Q: An isoleucine on a strand of the target, a bacterial plasmid stabilization protein, lies beneath the CDR3 loop of a nanobody binder.

The target is: MYRIIIKKRAKKFIDKLPKQEKLRLVTAIEELPNGSDIKKMKGHDDLMRLRVGDYRVVYTVDNGELIVLVIDAGNRGEIYNRY

The starting binder is: QVQLQESGGGLVQAGGSLRLSCAASGRTEDVDVMGWYRQAPGKEREFVATINLGGSTNYADSVKGRFTISRDNAKNTVYLQMNSLKPEDTAVYYCAALESSLLGNWPLPPKYMDYWGQGTQVTVSS

The predicted pose of the binder on its target:
């Protein structure tokens, strides 16, 4: 079972969401590093992307410590422009 | 942007008690988890106890039943009540804080903590 740390930028985005959307996104995050709609981010070593509808979650996986570090979250356009 | 200041360390005989305090200052509104780690000479820094904003706690197996972590959110201060102290508890004790949110209530390796205090020496004599 992986421990999940949500960093400040991602937390700020998630906390602004309406309750139902927040629940949907958090539920998907809780399944990391497993799940569907996961891709390696092009041009960024060790960054992974989770898609949940129009949302994107950027994270890394430390398999040695069993930790998922959620670095960022945003709408598709926001994440595309940053990464 | 968060400063942590420990106090309460010292020398105590085995079986005794100490209470450590750690006051957080600066941009503390984003601090979620606070806790204590310790480092004995020649050893790696190790987890002791954490407490989140909601009051949920975790303890290392070696201190369960003897140490109690508590938190005063109004003062941004965390405490570690250490009872039944043993020579093996001798170490520098560090306060640590984490701005990030955890999904779950788990001990964290030191490298994932965001802020650290300077440390306070606890010495337990036999």
């Amino acid at each position: 079972m992986y421990r999940i740390i949500i960093k400040k930028r991602a937390k700020k985005f998630i906390d602004k969401l309406p309750k139902q959307e927040k629940l949907r996104l958090v539920t998907a995050i809780e399944e990391l590093p497993n799940g569907s709609d996961i891709k390696k981010m092009k041009g960024h070593d060790d960054l992974m992307r989770l898609r949940v509808g129009d949302y994107r979650v950027v994270y890394t996986v430390d398999n040695g410590e069993l930790i998922v570090l959620v670095i960022d979250a945003g709408n598709r356009g926001e994440i595309y422009n940053r990464y | 942007q968060v400063q942590l200041q420990e106090s309460g360390g010292g020398l105590v005989q085995a079986g005794g008690s100490l209470r450590l305090s750690c006051a957080a200052s600066g941009r503390t509104e984003d601090v979620d988890v606070m806790g204590w780690y310790r480092q004995a000479p020649g050893k790696e820094r190790e987890f002791v106890a954490t407490i989140n904003l909601g009051g949920s706690t975790n303890y290392a197996d070696s201190v369960k039943g003897r140490f109690t972590i508590s938190r005063d959110n109004a003062k941004n201060t965390v405490y570690l009540q250490m009872n039944s102290l043993k020579p093996e508890d001798t170490a520098v004790y560090y306060c640590a804080a984490l701005e990030s949110s955890l999904l779950g209530n788990w001990p964290l390796p030191p490298k994932y903590m965001d802020y650290w205090g300077q440390g306070t020496q606890v010495t337990v004599s036999s």

How do they meet?

A: That residue is target Ile5, and CDR3 forms backbone hydrogen bonds with its neighbours, Ile4 and Ile6. Every structure and outcome here is computed, and none is measured. Numbering is sequential along each chain, not by an antibody scheme. Each step is made on, and compared with, the parent, meaning the best design so far.

Q: Binder Ser101 pairs its backbone with target Ile6 and rests against target Lys11. Is S101V better, worse or equivalent?

A: Equivalent, by prediction, so the parent stays. Valine keeps both contacts, probably because the hydrogen bond needs only the backbone.

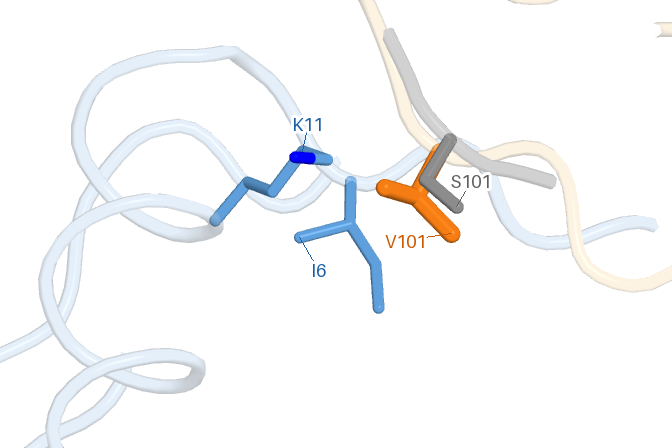
S101V is shown beside target Ile6 and Lys11, with the old side chain gray, the new one orange and target residues blue. Dashes in these pictures mark polar contacts in a single prediction; some don't hold up in repeat predictions, and the text doesn't count them.

Q: Binder Leu103 bonds to the backbone of target Ile4 and nestles against Ile4 and Ile6. Does L103Y leave binding intact?

A: No, it impairs predicted binding. No reliable pose emerges, so it is only an inference that tyrosine is too bulky here.

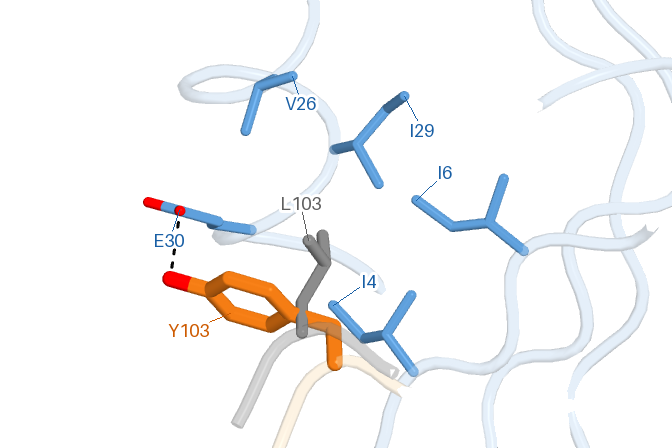
L103Y is shown with target Ile4, Ile6, Val26, Ile29 and Glu30.

Q: Binder Ser100 touches target Lys7 and hydrogen-bonds to it. Does S100W weaken or strengthen the grip?

A: It greatly weakens the modelled grip. The binder cannot be placed with confidence, perhaps because the large indole ring has no room.

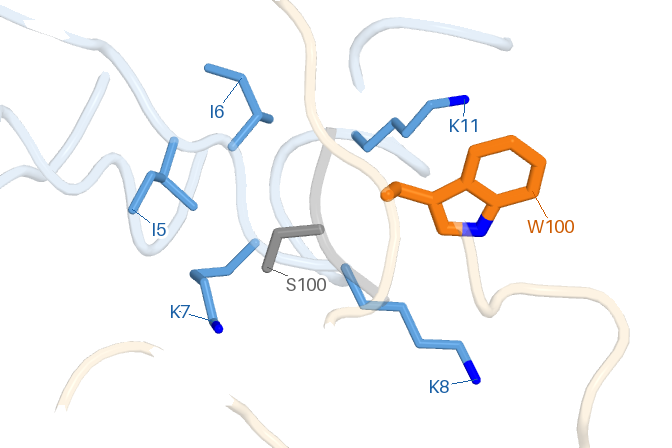
S100W is shown with target Ile5, Ile6, Lys7, Lys8 and Lys11.

Q: Suppose S100D puts an acid in place of that serine, next to target Lys7. What happens to binding?

A: Predicted binding falls sharply, again without a trustworthy pose. A salt bridge looks plausible, but the spot may be too cramped for a carboxylate.

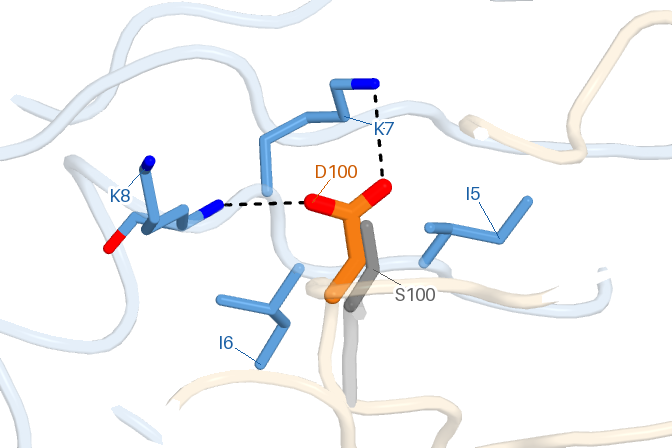
S100D is shown with target Ile5, Ile6, Lys7 and Lys8.

Q: Binder Leu108 lies on target Ile5, while binder Tyr112 covers target Ile5 and Ile67 and hydrogen-bonds to Asp62. With L108I and Y112E together, would binding get stronger?

A: No, it is expected to weaken greatly, and the pose is uncertain. Glutamate would remove an aromatic surface and bring negative charge near target Asp62, but this step cannot separate the swaps.

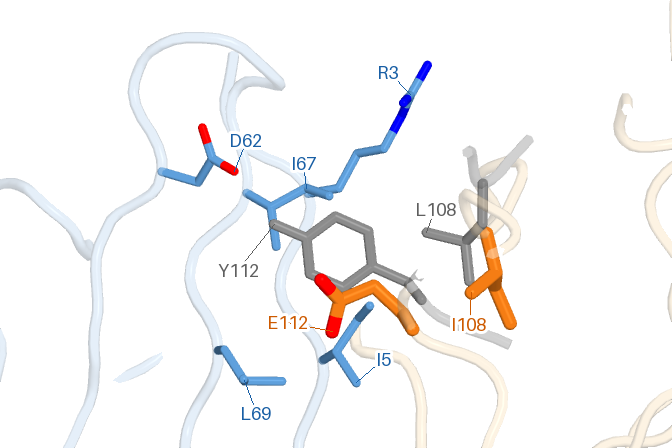
L108I and Y112E are shown with target Arg3, Ile5, Asp62, Ile67 and Leu69.

Q: Back at binder Leu103, against target Ile4 and Ile6, does L103D make a better, worse or equivalent binder?

A: A worse one, as modelled. Aspartate only grazes target Ile4, the backbone pairing disappears, and binder Pro107 loses its backbone hydrogen bond to target Arg3. A charge probably suits this greasy patch poorly.

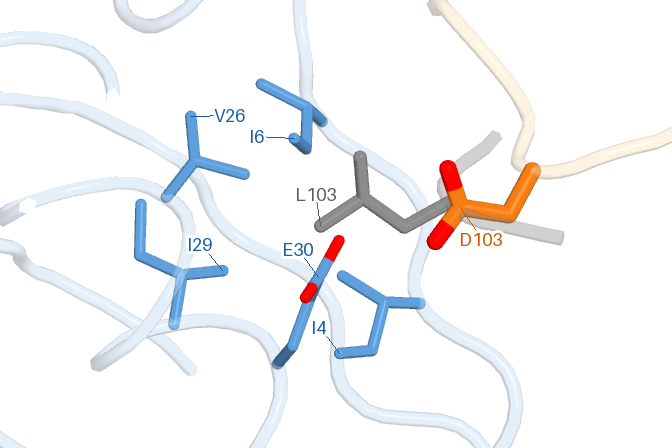
L103D is shown with target Ile4, Ile6, Val26, Ile29 and Glu30.

Q: Binder Trp106 leans on target Arg3. Is binding preserved with W106L?

A: No, computed binding suffers. Leucine still reaches target Arg3, but may be a poor substitute for a broad aromatic face against arginine.

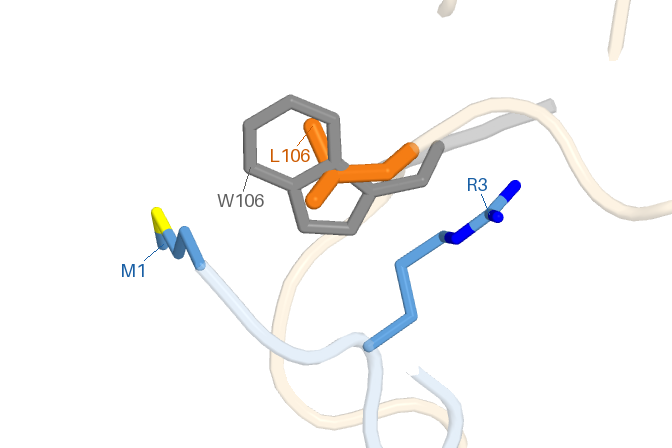
W106L is shown with target Met1 and Arg3.

Q: Y112F removes the hydroxyl from binder Tyr112, which bonds to target Asp62 and covers Ile5 and Ile67. Does the grip weaken or strengthen?

A: Neither, in the prediction, and the parent stays. Phenylalanine touches target Ile5, Asp62, Glu65 and Ile67, while contacts elsewhere are both gained and lost. The ring seems to matter more than the hydrogen bond.

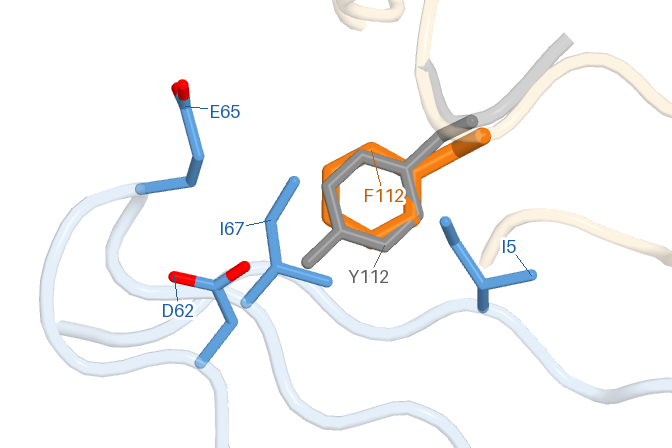
Y112F is shown with target Ile5, Asp62, Glu65 and Ile67.

Q: S100A takes the hydroxyl off binder Ser100, the hydrogen-bond partner of target Lys7. What happens to binding?

A: Predicted binding increases greatly, and this becomes the parent. Alanine still sits against target Lys7. Binder Asp30 gains a salt bridge with target Lys12, and binder Trp106 reaches target Ile5 and Ile67, though binder Pro107 loses its bond to target Arg3. Those same shifts accompany the neutral Y112F, so they hardly explain the gain. Given the tryptophan and aspartate results, the position likely prefers something small and nonpolar.

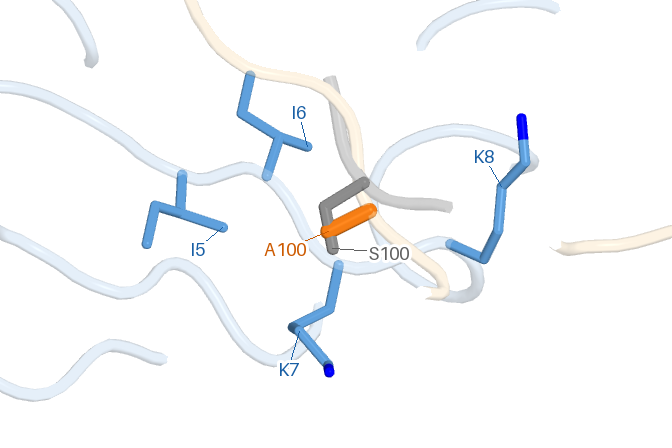
S100A is shown with target Ile5, Ile6, Lys7 and Lys8.

Q: Binder Asn105 has no lasting contact with the target. If the binder carried N105P, would binding get stronger?

A: No, it is predicted to weaken greatly. Proline just brushes target Arg3, and although binder Pro107 regains its bond there, binder Trp106 leaves target Ile5 and Ile67. Proline's restricted backbone may distort the loop.

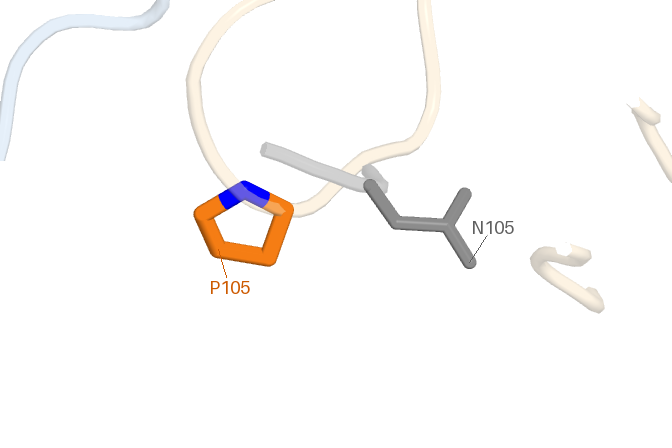
N105P is shown, with no target residue near enough to draw.

Q: Binder Pro109 rests on target Glu65 and Ile67. Is P109S better, worse or equivalent?

A: Worse, by prediction. Serine hydrogen-bonds to target Glu65, but the proline's packing is gone and binder Leu108 slips off target Ile5. An exposed polar bond probably cannot replace the ring's shape and stiffness.

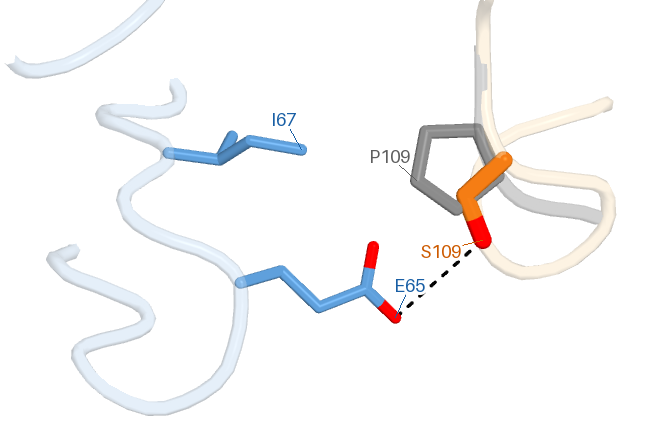
P109S is shown with target Glu65 and Ile67.

Q: Binder Leu102 touches target Ile5. Does L102V leave binding intact?

A: Yes, predicted binding is essentially untouched, and the parent stays. Valine only skims target Ile4 and Ile5, binder Glu99 meets target Lys8, and binder Tyr112 loses packing against target Asp62. The leucine's reach appears dispensable.

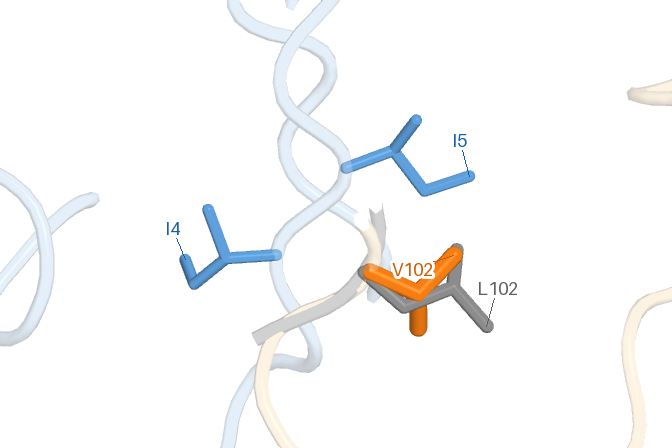
L102V is shown with target Ile4 and Ile5.

Q: Binder Leu108 also lies on target Ile5. Does L108I alone weaken or strengthen the grip?

A: It strengthens the modelled grip and joins S100A in the parent. Ile108 has no persistent target contact, binder Leu102 eases off target Ile5, and binder Trp106 picks up target Ile4. These contacts don't clearly explain the gain. The result does point to Y112E as the likely trouble in the earlier pair, though the parent differs.

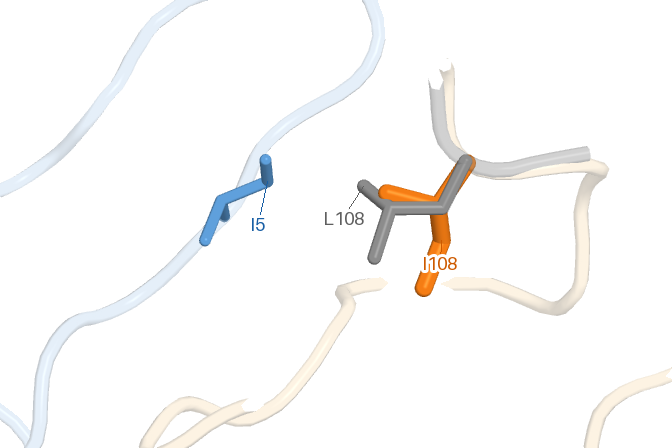
L108I is shown with target Ile5.

Q: Binder Ser101 pairs with target Ile6 and touches Lys11, while binder Leu102 now only grazes target Ile4 and Ile5. What happens with S101V and L102V together?

A: Predicted binding increases, and both swaps enter the parent. Val101 keeps the serine's contacts and adds packing against target Ile6, while Val102 stays marginal. The extra nonpolar contact may help, but each swap is neutral alone on an earlier parent, so neither earns sole credit.

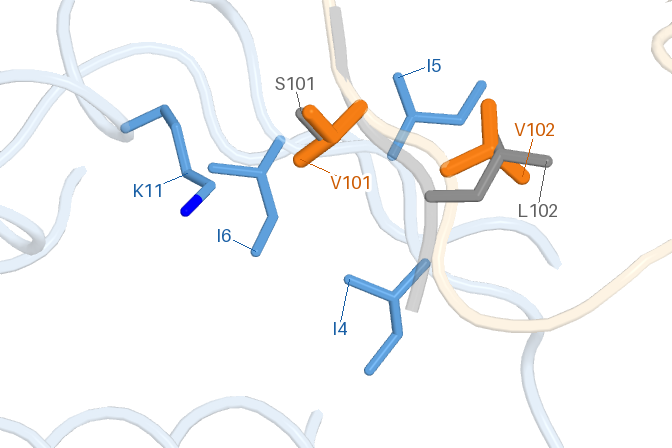
S101V and L102V are shown with target Ile4, Ile5, Ile6 and Lys11.

Q: With binder Val101 against target Ile6 and Lys11, would V101F make binding stronger?

A: No, it is expected to stay about the same, so valine remains. Phenylalanine keeps the backbone bond and the contact with target Lys11, but not the packing on Ile6. This position seems to tolerate varied sizes.

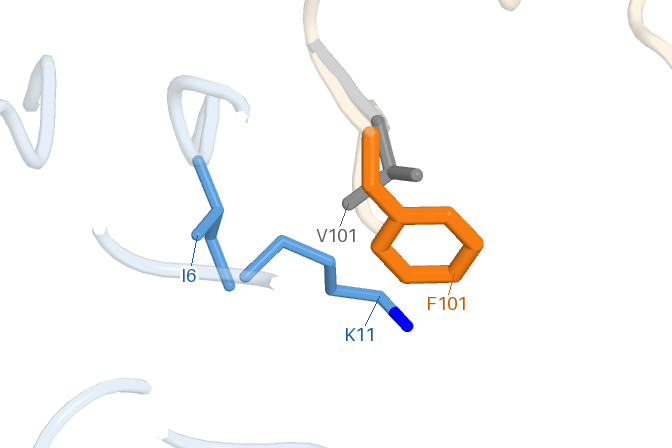
V101F is shown with target Ile6 and Lys11.

Q: Binder Leu103 still pairs with target Ile4 and presses on Ile4 and Ile6. Is L103V better, worse or equivalent?

A: Equivalent, as computed, and the parent keeps leucine. Valine preserves all those contacts. Set beside tyrosine and aspartate, this suggests a need for a modest aliphatic side chain.

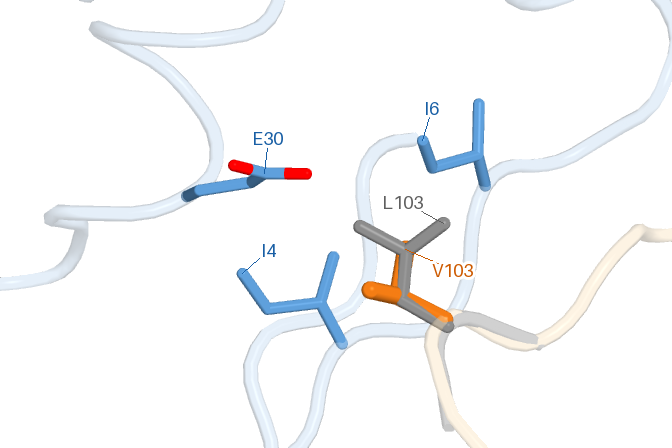
L103V is shown with target Ile4, Ile6 and Glu30.

Q: L103D replaces that same leucine, and Y112F alters the binder tyrosine that now covers target Ile5, Ile67 and Leu69 and bonds to Asp62. Together, do they leave binding intact?

A: No, they badly impair predicted binding. Asp103 has no stable target contact, and Phe112 leaves target Ile5 to lie on Thr60, Asp62, Ile67, Val68 and Leu69. Despite some new contacts elsewhere, binder Lys111 loses its salt bridge to target Asp62, and binder Pro109 leaves target Ile67. The single swaps make aspartate the likelier cause, though the combination may add harm.

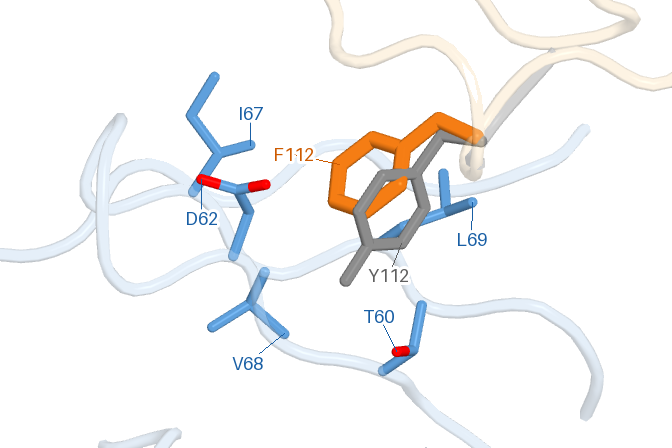
Y112F is shown with target Thr60, Asp62, Ile67, Val68 and Leu69, the old binder laid onto the new pose.

Q: Which design ranks best overall?

A: The one carrying S100A, S101V, L102V and L108I. It is predicted to bind far better than the start, with a confidently modelled interface.

Its sequence is: QVQLQESGGGLVQAGGSLRLSCAASGRTEDVDVMGWYRQAPGKEREFVATINLGGSTNYADSVKGRFTISRDNAKNTVYLQMNSLKPEDTAVYYCAALEAVVLGNWPIPPKYMDYWGQGTQVTVSS

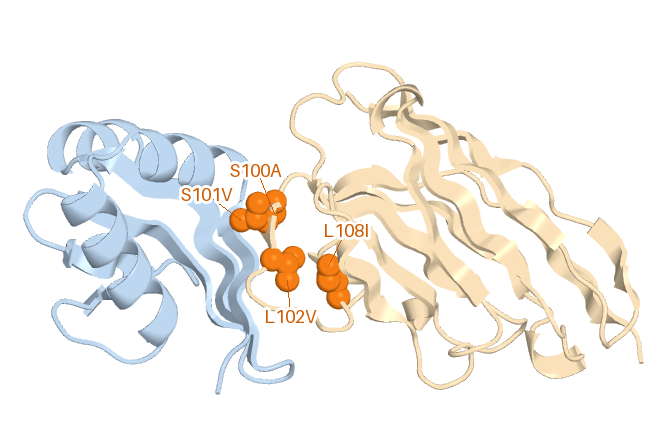
The final complex is shown with the target pale blue, the binder pale orange and side chains that differ from the start as orange spheres.

Q: What does this target want from a binder?

A: The predictions favor a CDR3 that pairs its backbone with the target's strand and covers the nearby hydrophobic side chains. Binder residues 99, 101 and 103 bond to the backbone of target Lys8, Ile6 and Ile4, respectively. Along that stretch, binder position 100 does best with alanine, 103 takes leucine or valine, and 101 and 102 are more forgiving, with paired valines doing well.

Further along the binder, they favor tryptophan at 106 over target Arg3, Ile5 and Ile67, then isoleucine at 108, proline at 109, and tyrosine or phenylalanine at 112. Around this core, binder Asp30, Lys111 and Asp114 form modelled salt bridges with target Lys12, Asp62 and Lys7, respectively, though no swap tests them.

The predictions disfavor large aromatics or acids at binder positions 100 and 103, proline at 105, leucine at 106, serine at 109 and probably an acid at 112. Here, fit and nonpolar contact appear to count for more than side-chain hydrogen bonds.